Researcher: The target is interleukin-1 family member 10 from Sorex, possibly a single domain of it.

Target sequence: MCSLPMARYYIIKDKDQKALYIRGDQLLAGNPETDNFCAEKICVLPNRELERTKFPIFLGTHGGSRCLACVKTEEGPSLQLEDVNIEDLYKGGEQTTRFTFFQKSLGSAFRLESAAWPGWFLCSPAKSQELVGLTQETEPSTLTEFYFEQSR

Starting minibinder: GKKEEAIKEIREQIEFIDENVKNVQMYDILDFYLDALEDDEELDLKEIEELEKQFKKQLEILKDNLSKYYYKEVKRRSKEIFKLLKKIAKSQ

The two are predicted to dock like this:
Amino acid sequence: MCSLPMARYYIIKDKDQKALYIRGDQLLAGNPETDNFCAEKICVLPNRELERTKFPIFLGTHGGSRCLACVKTEEGPSLQLEDVNIEDLYKGGEQTTRFTFFQKSLGSAFRLESAAWPGWFLCSPAKSQELVGLTQETEPSTLTEFYFEQSR
Amino acid sequence: GKKEEAIKEIREQIEFIDENVKNVQMYDILDFYLDALEDDEELDLKEIEELEKQFKKQLEILKDNLSKYYYKEVKRRSKEIFKLLKKIAKSQ
Repeated sequence: MCSLPMARYYIIKDKDQKALYIRGDQLLAGNPETDNFCAEKICVLPNRELERTKFPIFLGTHGGSRCLACVKTEEGPSLQLEDVNIEDLYKGGEQTTRFTFFQKSLGSAFRLESAAWPGWFLCSPAKSQELVGLTQETEPSTLTEFYFEQSR
Repeated sequence: GKKEEAIKEIREQIEFIDENVKNVQMYDILDFYLDALEDDEELDLKEIEELEKQFKKQLEILKDNLSKYYYKEVKRRSKEIFKLLKKIAKSQ
């Protein structure tokens, strides 16, 4: 388990209490009490190159060896896991925008807006054990609100 | 000096906040300024004022989930931290 001085780890849950987890190269959401998985302890570090008032952050896997990225595809912005050390993003430099999310508070929950793709938000699937993605829609039925539970 | 005092107060606040204060932005704000102070970054007064408002907003959301003592102590410590940060920003 890699520990960074400024990094904090969170179990992230959607409004339906589904927790984010990783299987292979995929970020998924599921019910930790009924599905066979361990919730991922998501590594969080700030993007120090952007305005602090927008709460710009990077989101990495436990240990920080892979990070969530918002990348262009023929079908639009897509969420991917990239093999990038979150410490290298934290130090700054080129190509950090696709890894940056703005934490937008909504009561005790947060929406995570892609910096690379304004108007696109992290989105939990309606059904358990399906992919977490990106969406432009914030309709009430769309799971774009997340809760961060600090974990060590 | 004022910087060393601010660093001390921020670290103490981080340690005082337990897992029951599950608010990522309150931690982010404290971490932002700890990092900035340790790296000798210039502080922006308008930014500090806006982040103080956000810290207070997040604390109020948690108020009913915290003991009265715990809420008051987090609030008191945050006031001291932001007072120090504003003084540092004004002296730059």

All structures and binding effects discussed here are inferred by computation, not observed.

In the binder, Gln25 rests against target Phe55 and Phe110 and hydrogen-bonds to the Gln103 backbone, while Tyr27 touches target Arg8 and hydrogen-bonds to Gln150. How does Q25F with Y27V affect complex formation?

Modeller: It is predicted to be strongly disfavoured. Phe25 keeps the aromatic neighbours and adds target Ser105, but cannot make the backbone hydrogen bond. Val27 retains only Arg8. Lost polar anchoring may be responsible, though either change could contribute. The starting design remains the incumbent, our best so far.

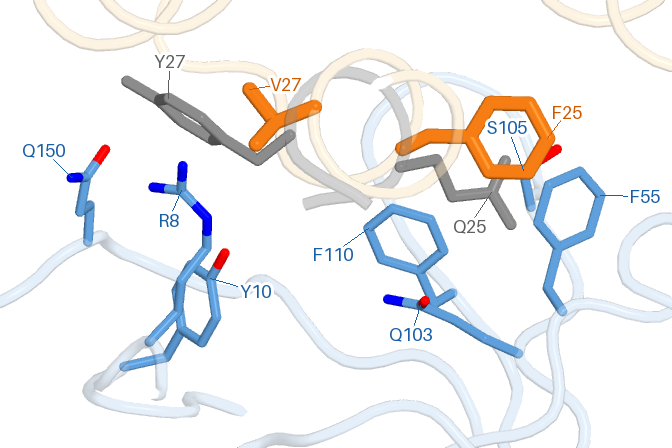
Q25F and Y27V, with old side chains gray, new ones orange and target residues blue, including Arg8, Phe55, Gln103, Phe110 and Gln150. Each close-up shows one of several predicted models, with close polar atoms joined by dashes; the text follows the consensus of the predictions, so the two can differ.

Researcher: The next mutant pairs Q25Y, at that same glutamine, with E47W, replacing a salt bridge to target Arg52. Is binding lost?

Modeller: Yes, predicted binding declines sharply, and the mutant is dropped. It has no reliable placement on the target, so its contacts can't be read. Two bulky rings may be hard to accommodate, but that is conjecture.

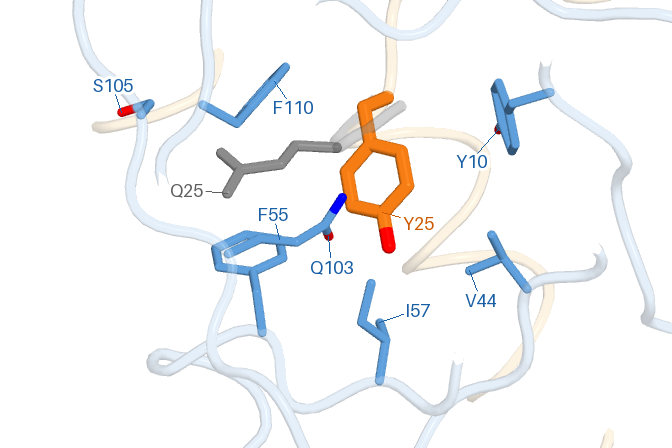
Q25Y laid onto the earlier design's pose, near target Phe55, Gln103 and Phe110.

Researcher: Binder Ile61, in the third helix, lies against the target's Gly107 and Ser108 loop. What's I61A likely to do to binding?

Modeller: Likely nothing. Alanine still reaches both residues, suggesting that the extra bulk of isoleucine adds little there. With no gain, the incumbent keeps Ile61.

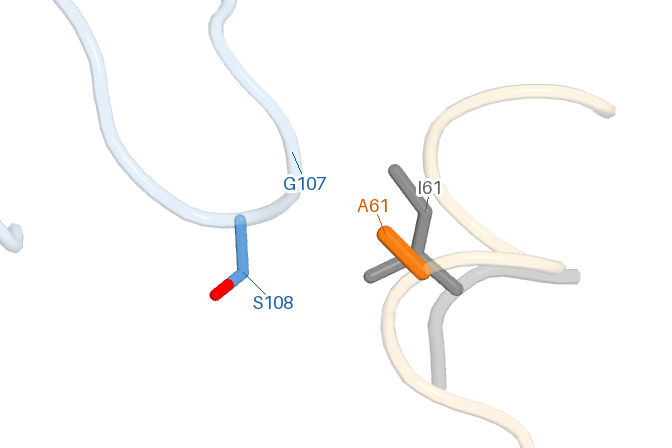
I61A beside target Gly107 and Ser108.

Researcher: Back to binder Glu47 and its salt bridge with target Arg52. Any binding penalty from E47K alone?

Modeller: Yes, a predicted penalty, so Glu47 stays. Lysine only grazes target Glu51, Arg52 and Thr53. Binder Asp35 and Asp39 also lose their bridges to target Arg48, and binder Glu41 its bridge to Arg52, although Asp28 gains one there. A positive charge at this spot probably unsettles the pairing of binder acids with target arginines.

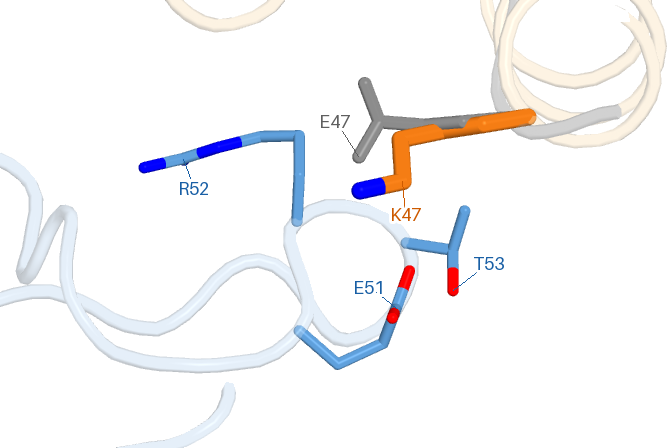
E47K near target Glu51, Arg52 and Thr53.

Researcher: Binder Ile14, in the first helix, just brushes target Arg8, and Asp39 forms a salt bridge with target Arg48. What do you predict for complex formation with I14L and D39A?

Modeller: It is predicted to be disfavoured, and neither change is kept. Neither new residue holds a steady contact with the target. The missing salt bridge is a plausible cause, but leucine could also alter the binder's own packing.

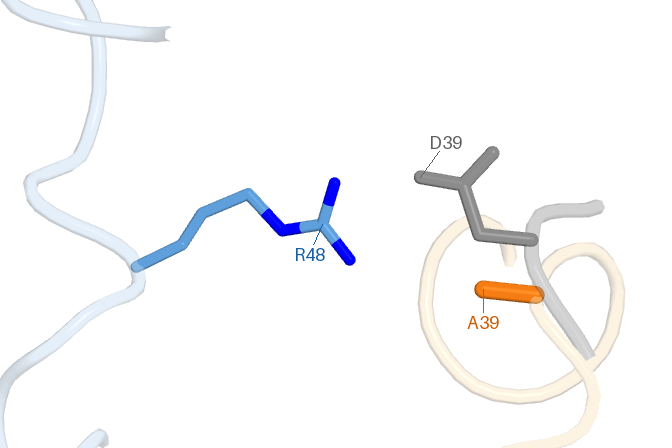
D39A opposite target Arg48.

Researcher: Is binding lost with Y27L, which replaces the second-helix tyrosine touching target Arg8 and Gln150?

Modeller: No, the prediction is a gain, and this becomes the incumbent. Leu27 lies against Arg8 and gives up the Gln150 hydrogen bond, so that bond appears dispensable. Leucine favours helices and may suit the aliphatic stem of the arginine, though the contacts alone don't explain the improvement.

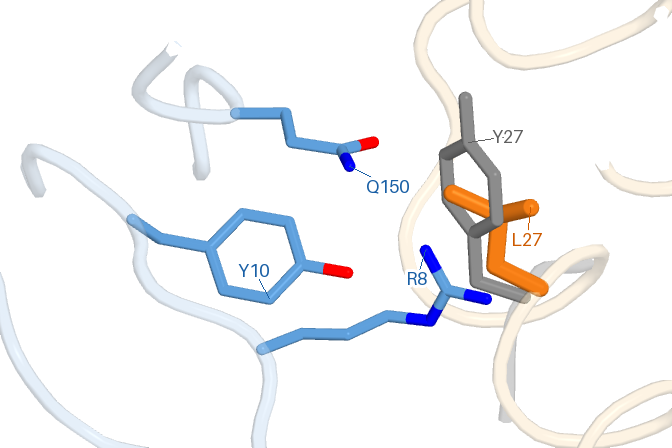
Y27L with target Arg8, Tyr10 and Gln150.

Researcher: In the same binder helix, Asp28 scarcely reaches target Phe55, Ile57 and Gln103, while Phe32 leans on target Arg52. What are D28W and F32R likely to do?

Modeller: Likely enhance binding, and both join the incumbent. Trp28 spreads across target Pro46, Arg52, Phe55, Pro56 and Ile57, and binder Gln25 gains a further hydrogen bond to Gln103. Arg32 still touches Arg52, despite their like charges. A large ring covering a mostly nonpolar patch is the appealing explanation, but the two changes aren't tested separately.

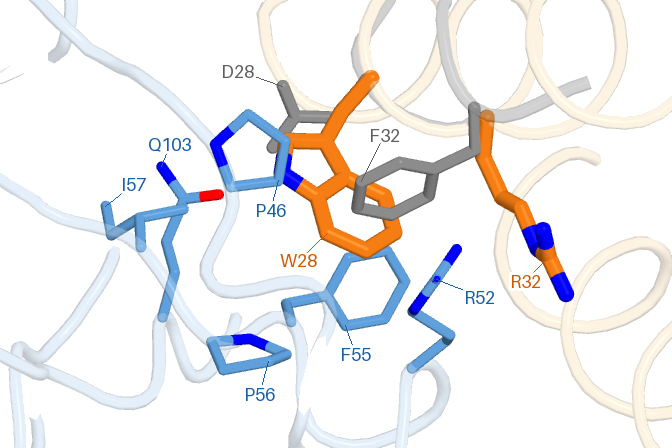
D28W and F32R among target Pro46, Arg52, Phe55, Pro56 and Ile57.

Researcher: Any binding penalty from Q25I with W28V? These replace the binder's hydrogen-bonding partner for target Gln103 and the ring covering that patch.

Modeller: Yes, a large predicted penalty, so both are rejected. Ile25 touches target Phe55 and Phe110 but loses Gln103, and Val28 reaches only Phe55. The mutant probably suffers from losing polar anchoring and nonpolar coverage together. Both new residues are also beta-branched, which helices tend to dislike.

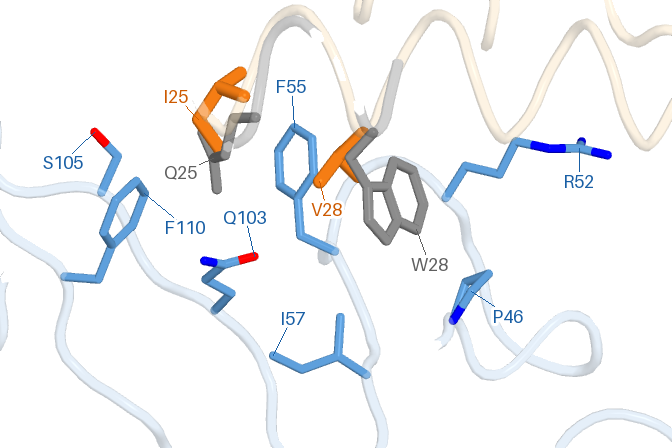
Q25I and W28V near target Pro46, Phe55, Ile57, Gln103 and Phe110.

Researcher: Binder Ile29 sits against target Phe55, and Arg32 against target Arg52. Predict the effect of I29L with R32K on complex formation.

Modeller: It is predicted to be strongly disfavoured, with no trustworthy bound arrangement, so the incumbent stands. Both changes are chemically conservative. Exact side-chain shape may matter here, but there are no dependable contacts to show which change hurts.

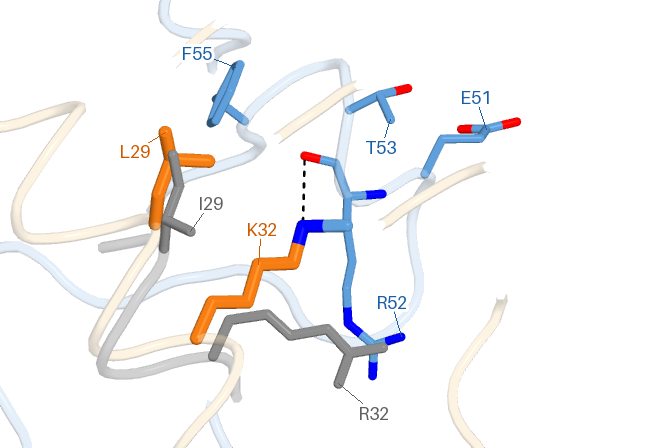
R32K and I29L near target Arg52 and Phe55.

Researcher: Binder Leu51, in the third helix, contacts target Arg52, Thr53 and Phe55, while Ile14 skims target Arg8. Is binding lost with I14L and L51I?

Modeller: Yes, modelled binding declines, and neither is kept. Both new residues have the same target neighbours as before, but binder Gln25 loses its added hydrogen bond to Gln103. Altered branching may shift the helices subtly. I14L appears in both this and an earlier weaker mutant, never alone, so Ile51 can't take the blame with certainty.

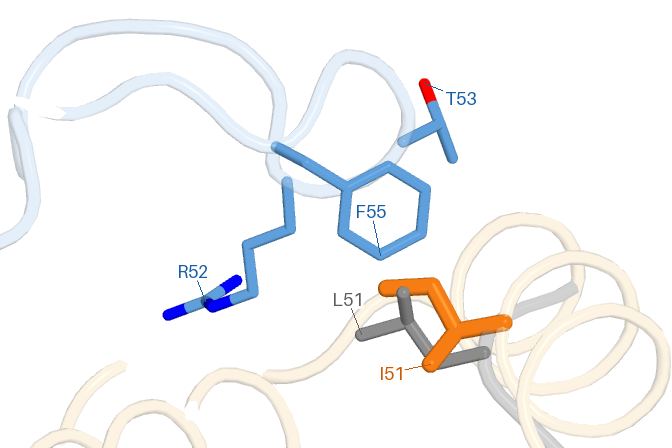
L51I against target Arg52, Thr53 and Phe55.

Researcher: Binder Glu19 forms a salt bridge with target Arg152. Lys22, in the following loop, touches target Gln150 and sits near that same arginine. What are E19Y and K22F likely to do?

Modeller: Likely little to binding, so the incumbent is unchanged. Tyr19 has no lasting target contact, and Phe22 keeps Gln150. Losing an attraction and a repulsion together may cancel out, or this edge may simply contribute little.

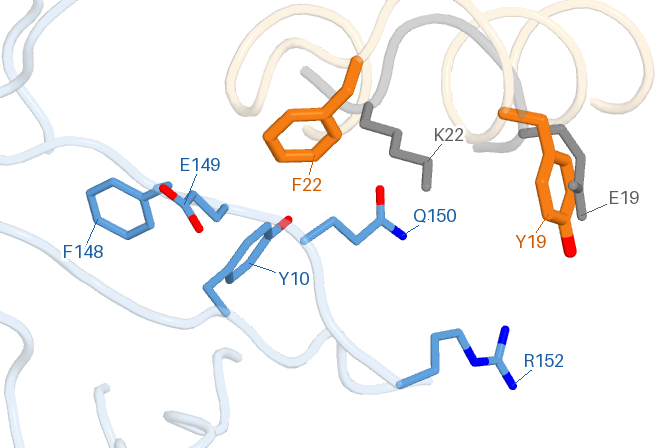
K22F and E19Y near target Gln150 and Arg152.

Researcher: Any binding penalty from L27E with E38Y? Binder Leu27 rests on target Arg8, and Glu38 hardly touches target Ser3.

Modeller: Yes, a penalty is predicted, and the mutant is set aside. Glu27 stays against Arg8 without forming a salt bridge, and hydrogen-bonds to target Tyr10. Tyr38 finds no stable partner. The new bond may not repay the cost of partly burying a charge, though Tyr38 could share responsibility.

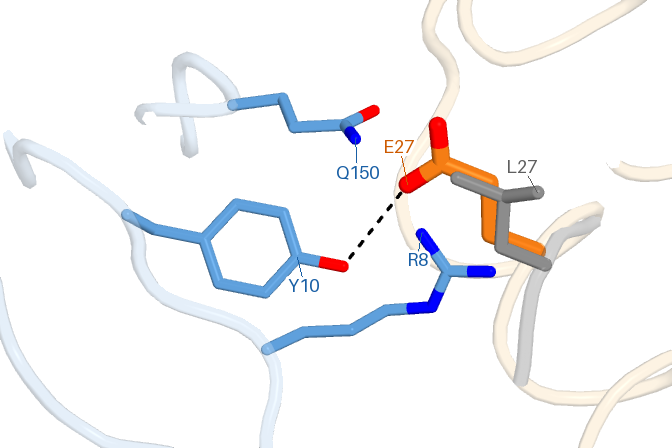
L27E with target Arg8, Tyr10 and Gln150.

Researcher: Binder Asp18 makes a salt bridge with target Arg8 and hydrogen-bonds to Gln150, while Gln58 lies against target Phe110. What happens to complex formation with D18E and Q58F?

Modeller: It is predicted to be strongly disfavoured, so both original residues stay. Glu18 keeps the salt bridge but loses the Gln150 bonds, and Phe58 contacts target Phe55 instead of Phe110. The longer acid may not fit both partners, or the new ring may crowd the interface.

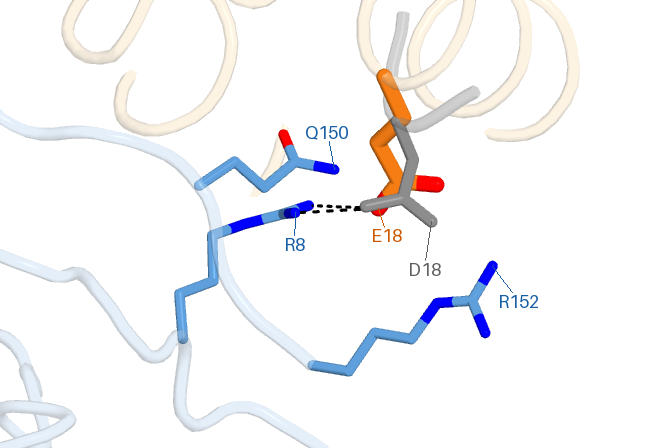
D18E near target Arg8, Gln150 and Arg152.

Researcher: Binder Val24 nestles among target Tyr10, Gln103, Phe110 and Phe148. Asp35 hydrogen-bonds to target Ser3 and forms a salt bridge with Arg48. Is binding lost with V24I and D35E?

Modeller: No, it's predicted to be gained, and both enter the incumbent. Ile24 keeps the same neighbours, perhaps filling the aromatic pocket more fully. Glu35 retains Arg48, touches target Met6 and hydrogen-bonds to Tyr90 in place of Ser3. Binder Arg32 also picks up target Pro46 and Arg48. Slightly longer side chains may fit better at both sites, but the credit can't be divided.

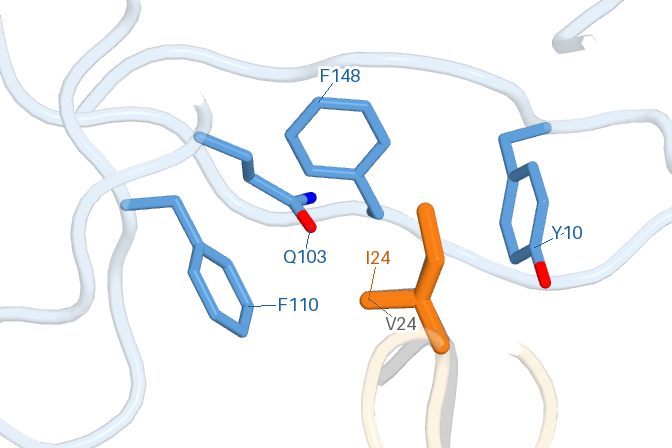
V24I among target Tyr10, Gln103, Phe110 and Phe148.

Researcher: What's K22F likely to do together with I29V? Binder Lys22 touches target Gln150, and Ile29 touches target Phe55.

Modeller: Likely diminish binding, so neither is adopted. Phe22 adds target Tyr10 and Val29 still meets Phe55, but binder Gln25 loses some of its hold on Gln103. Since K22F was tolerated in an earlier pairing, suspicion falls on the smaller Val29, although the background differs.

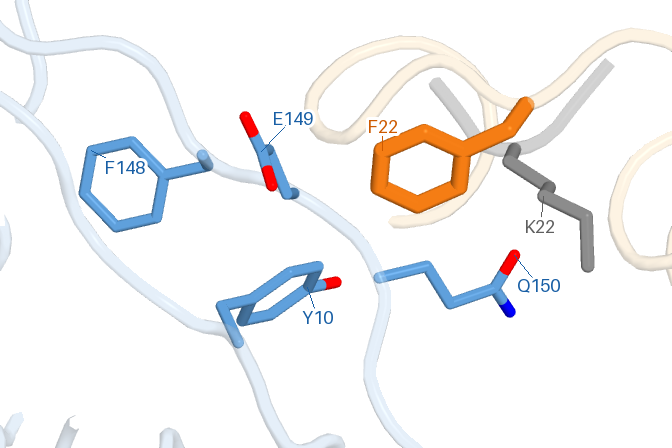
K22F near target Tyr10, Phe148 and Gln150.

Researcher: Any binding penalty from E47D, shortening the binder acid that pairs with target Arg52?

Modeller: None predicted, and no bonus either, so Glu47 remains. Asp47 loses the salt bridge and touches target Thr53 instead. Set beside the lysine result, this suggests that avoiding positive charge here matters more than making that particular bridge.

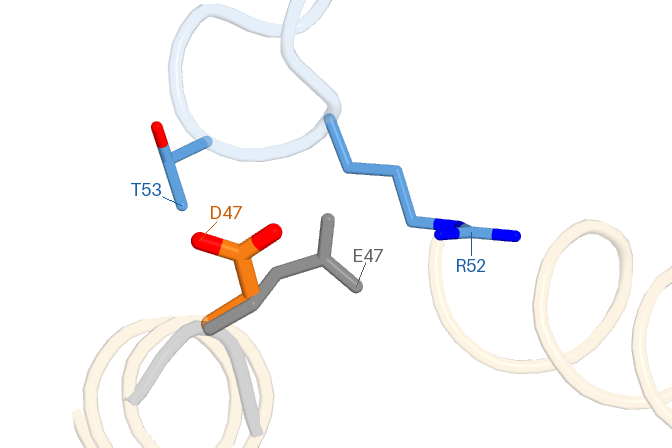
E47D beside target Arg52 and Thr53.

Researcher: Binder Lys22 contacts target Gln150, and Leu51 covers target Arg52, Thr53 and Phe55. Predict the effect of K22M with L51E on complex formation.

Modeller: It is predicted to be strongly disfavoured, and the incumbent holds. Met22 only grazes Gln150. Glu51 gains a salt bridge to Arg52 but lets go of Thr53 and Phe55. The bridge probably can't replace leucine's nonpolar packing, though Met22 may contribute.

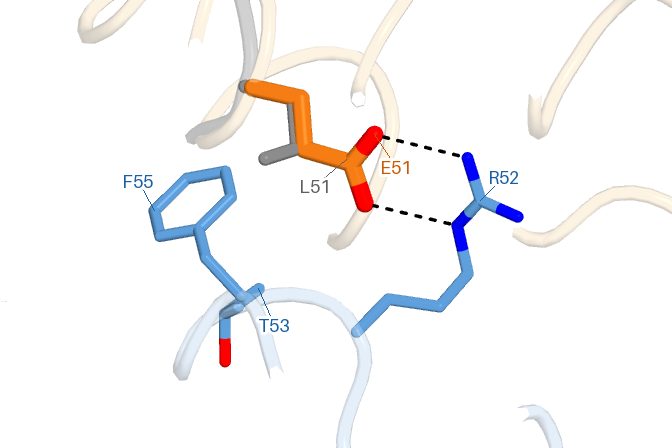
L51E near target Arg52, Thr53 and Phe55.

Researcher: Which design is best overall?

Modeller: The one carrying V24I, Y27L, D28W, F32R and D35E. It is predicted to bind far better than the start, with a confidently modelled interface.

Final sequence: GKKEEAIKEIREQIEFIDENVKNIQMLWILDRYLEALEDDEELDLKEIEELEKQFKKQLEILKDNLSKYYYKEVKRRSKEIFKLLKKIAKSQ

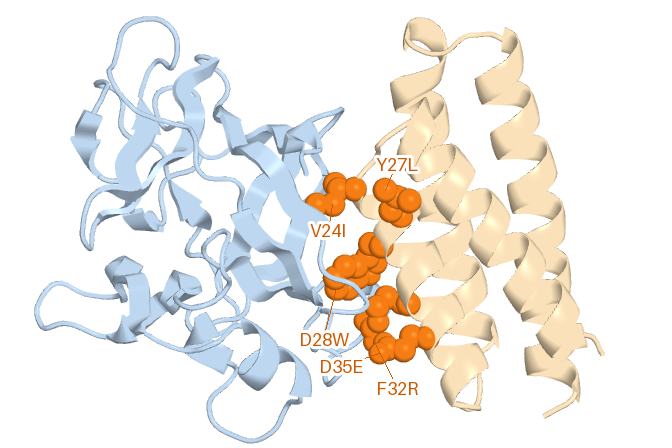
The whole final complex, with the target pale blue, the binder pale orange and side chains that differ from the start as orange spheres.

Researcher: What does this target want from a binder?

Modeller: The predictions favour a nonpolar core, carried mainly by the binder's second helix. Ile24 fills the site formed by target Tyr10, Phe110 and Phe148, Trp28 covers Pro46 and Phe55 through Ile57, and Ile29 and Leu51 flank Phe55. Leucine is preferred at binder position 27, against target Arg8. Within this core, binder Gln25 supplies hydrogen bonds to target Gln103. Every mutant replacing it has much weaker predicted binding, though each includes another change.

Around the core, the predictions favour acids facing the target's arginines: binder Asp18 and Asp31 at Arg8, Glu35 at Arg48, and Glu41 and Glu47 at Arg52. Binder Arg32 is an exception, accepted alongside Trp28. Position 61 tolerates a small side chain, and position 47 a shorter acid.

They argue against positive charge at binder position 47 and, less directly, against acids at 27 or 51, shrinking Trp28 or placing a bulky ring at 58. Even conservative swaps at 18, 29, 32 and 51 deserve caution, since each appears in a mutant predicted to bind less well.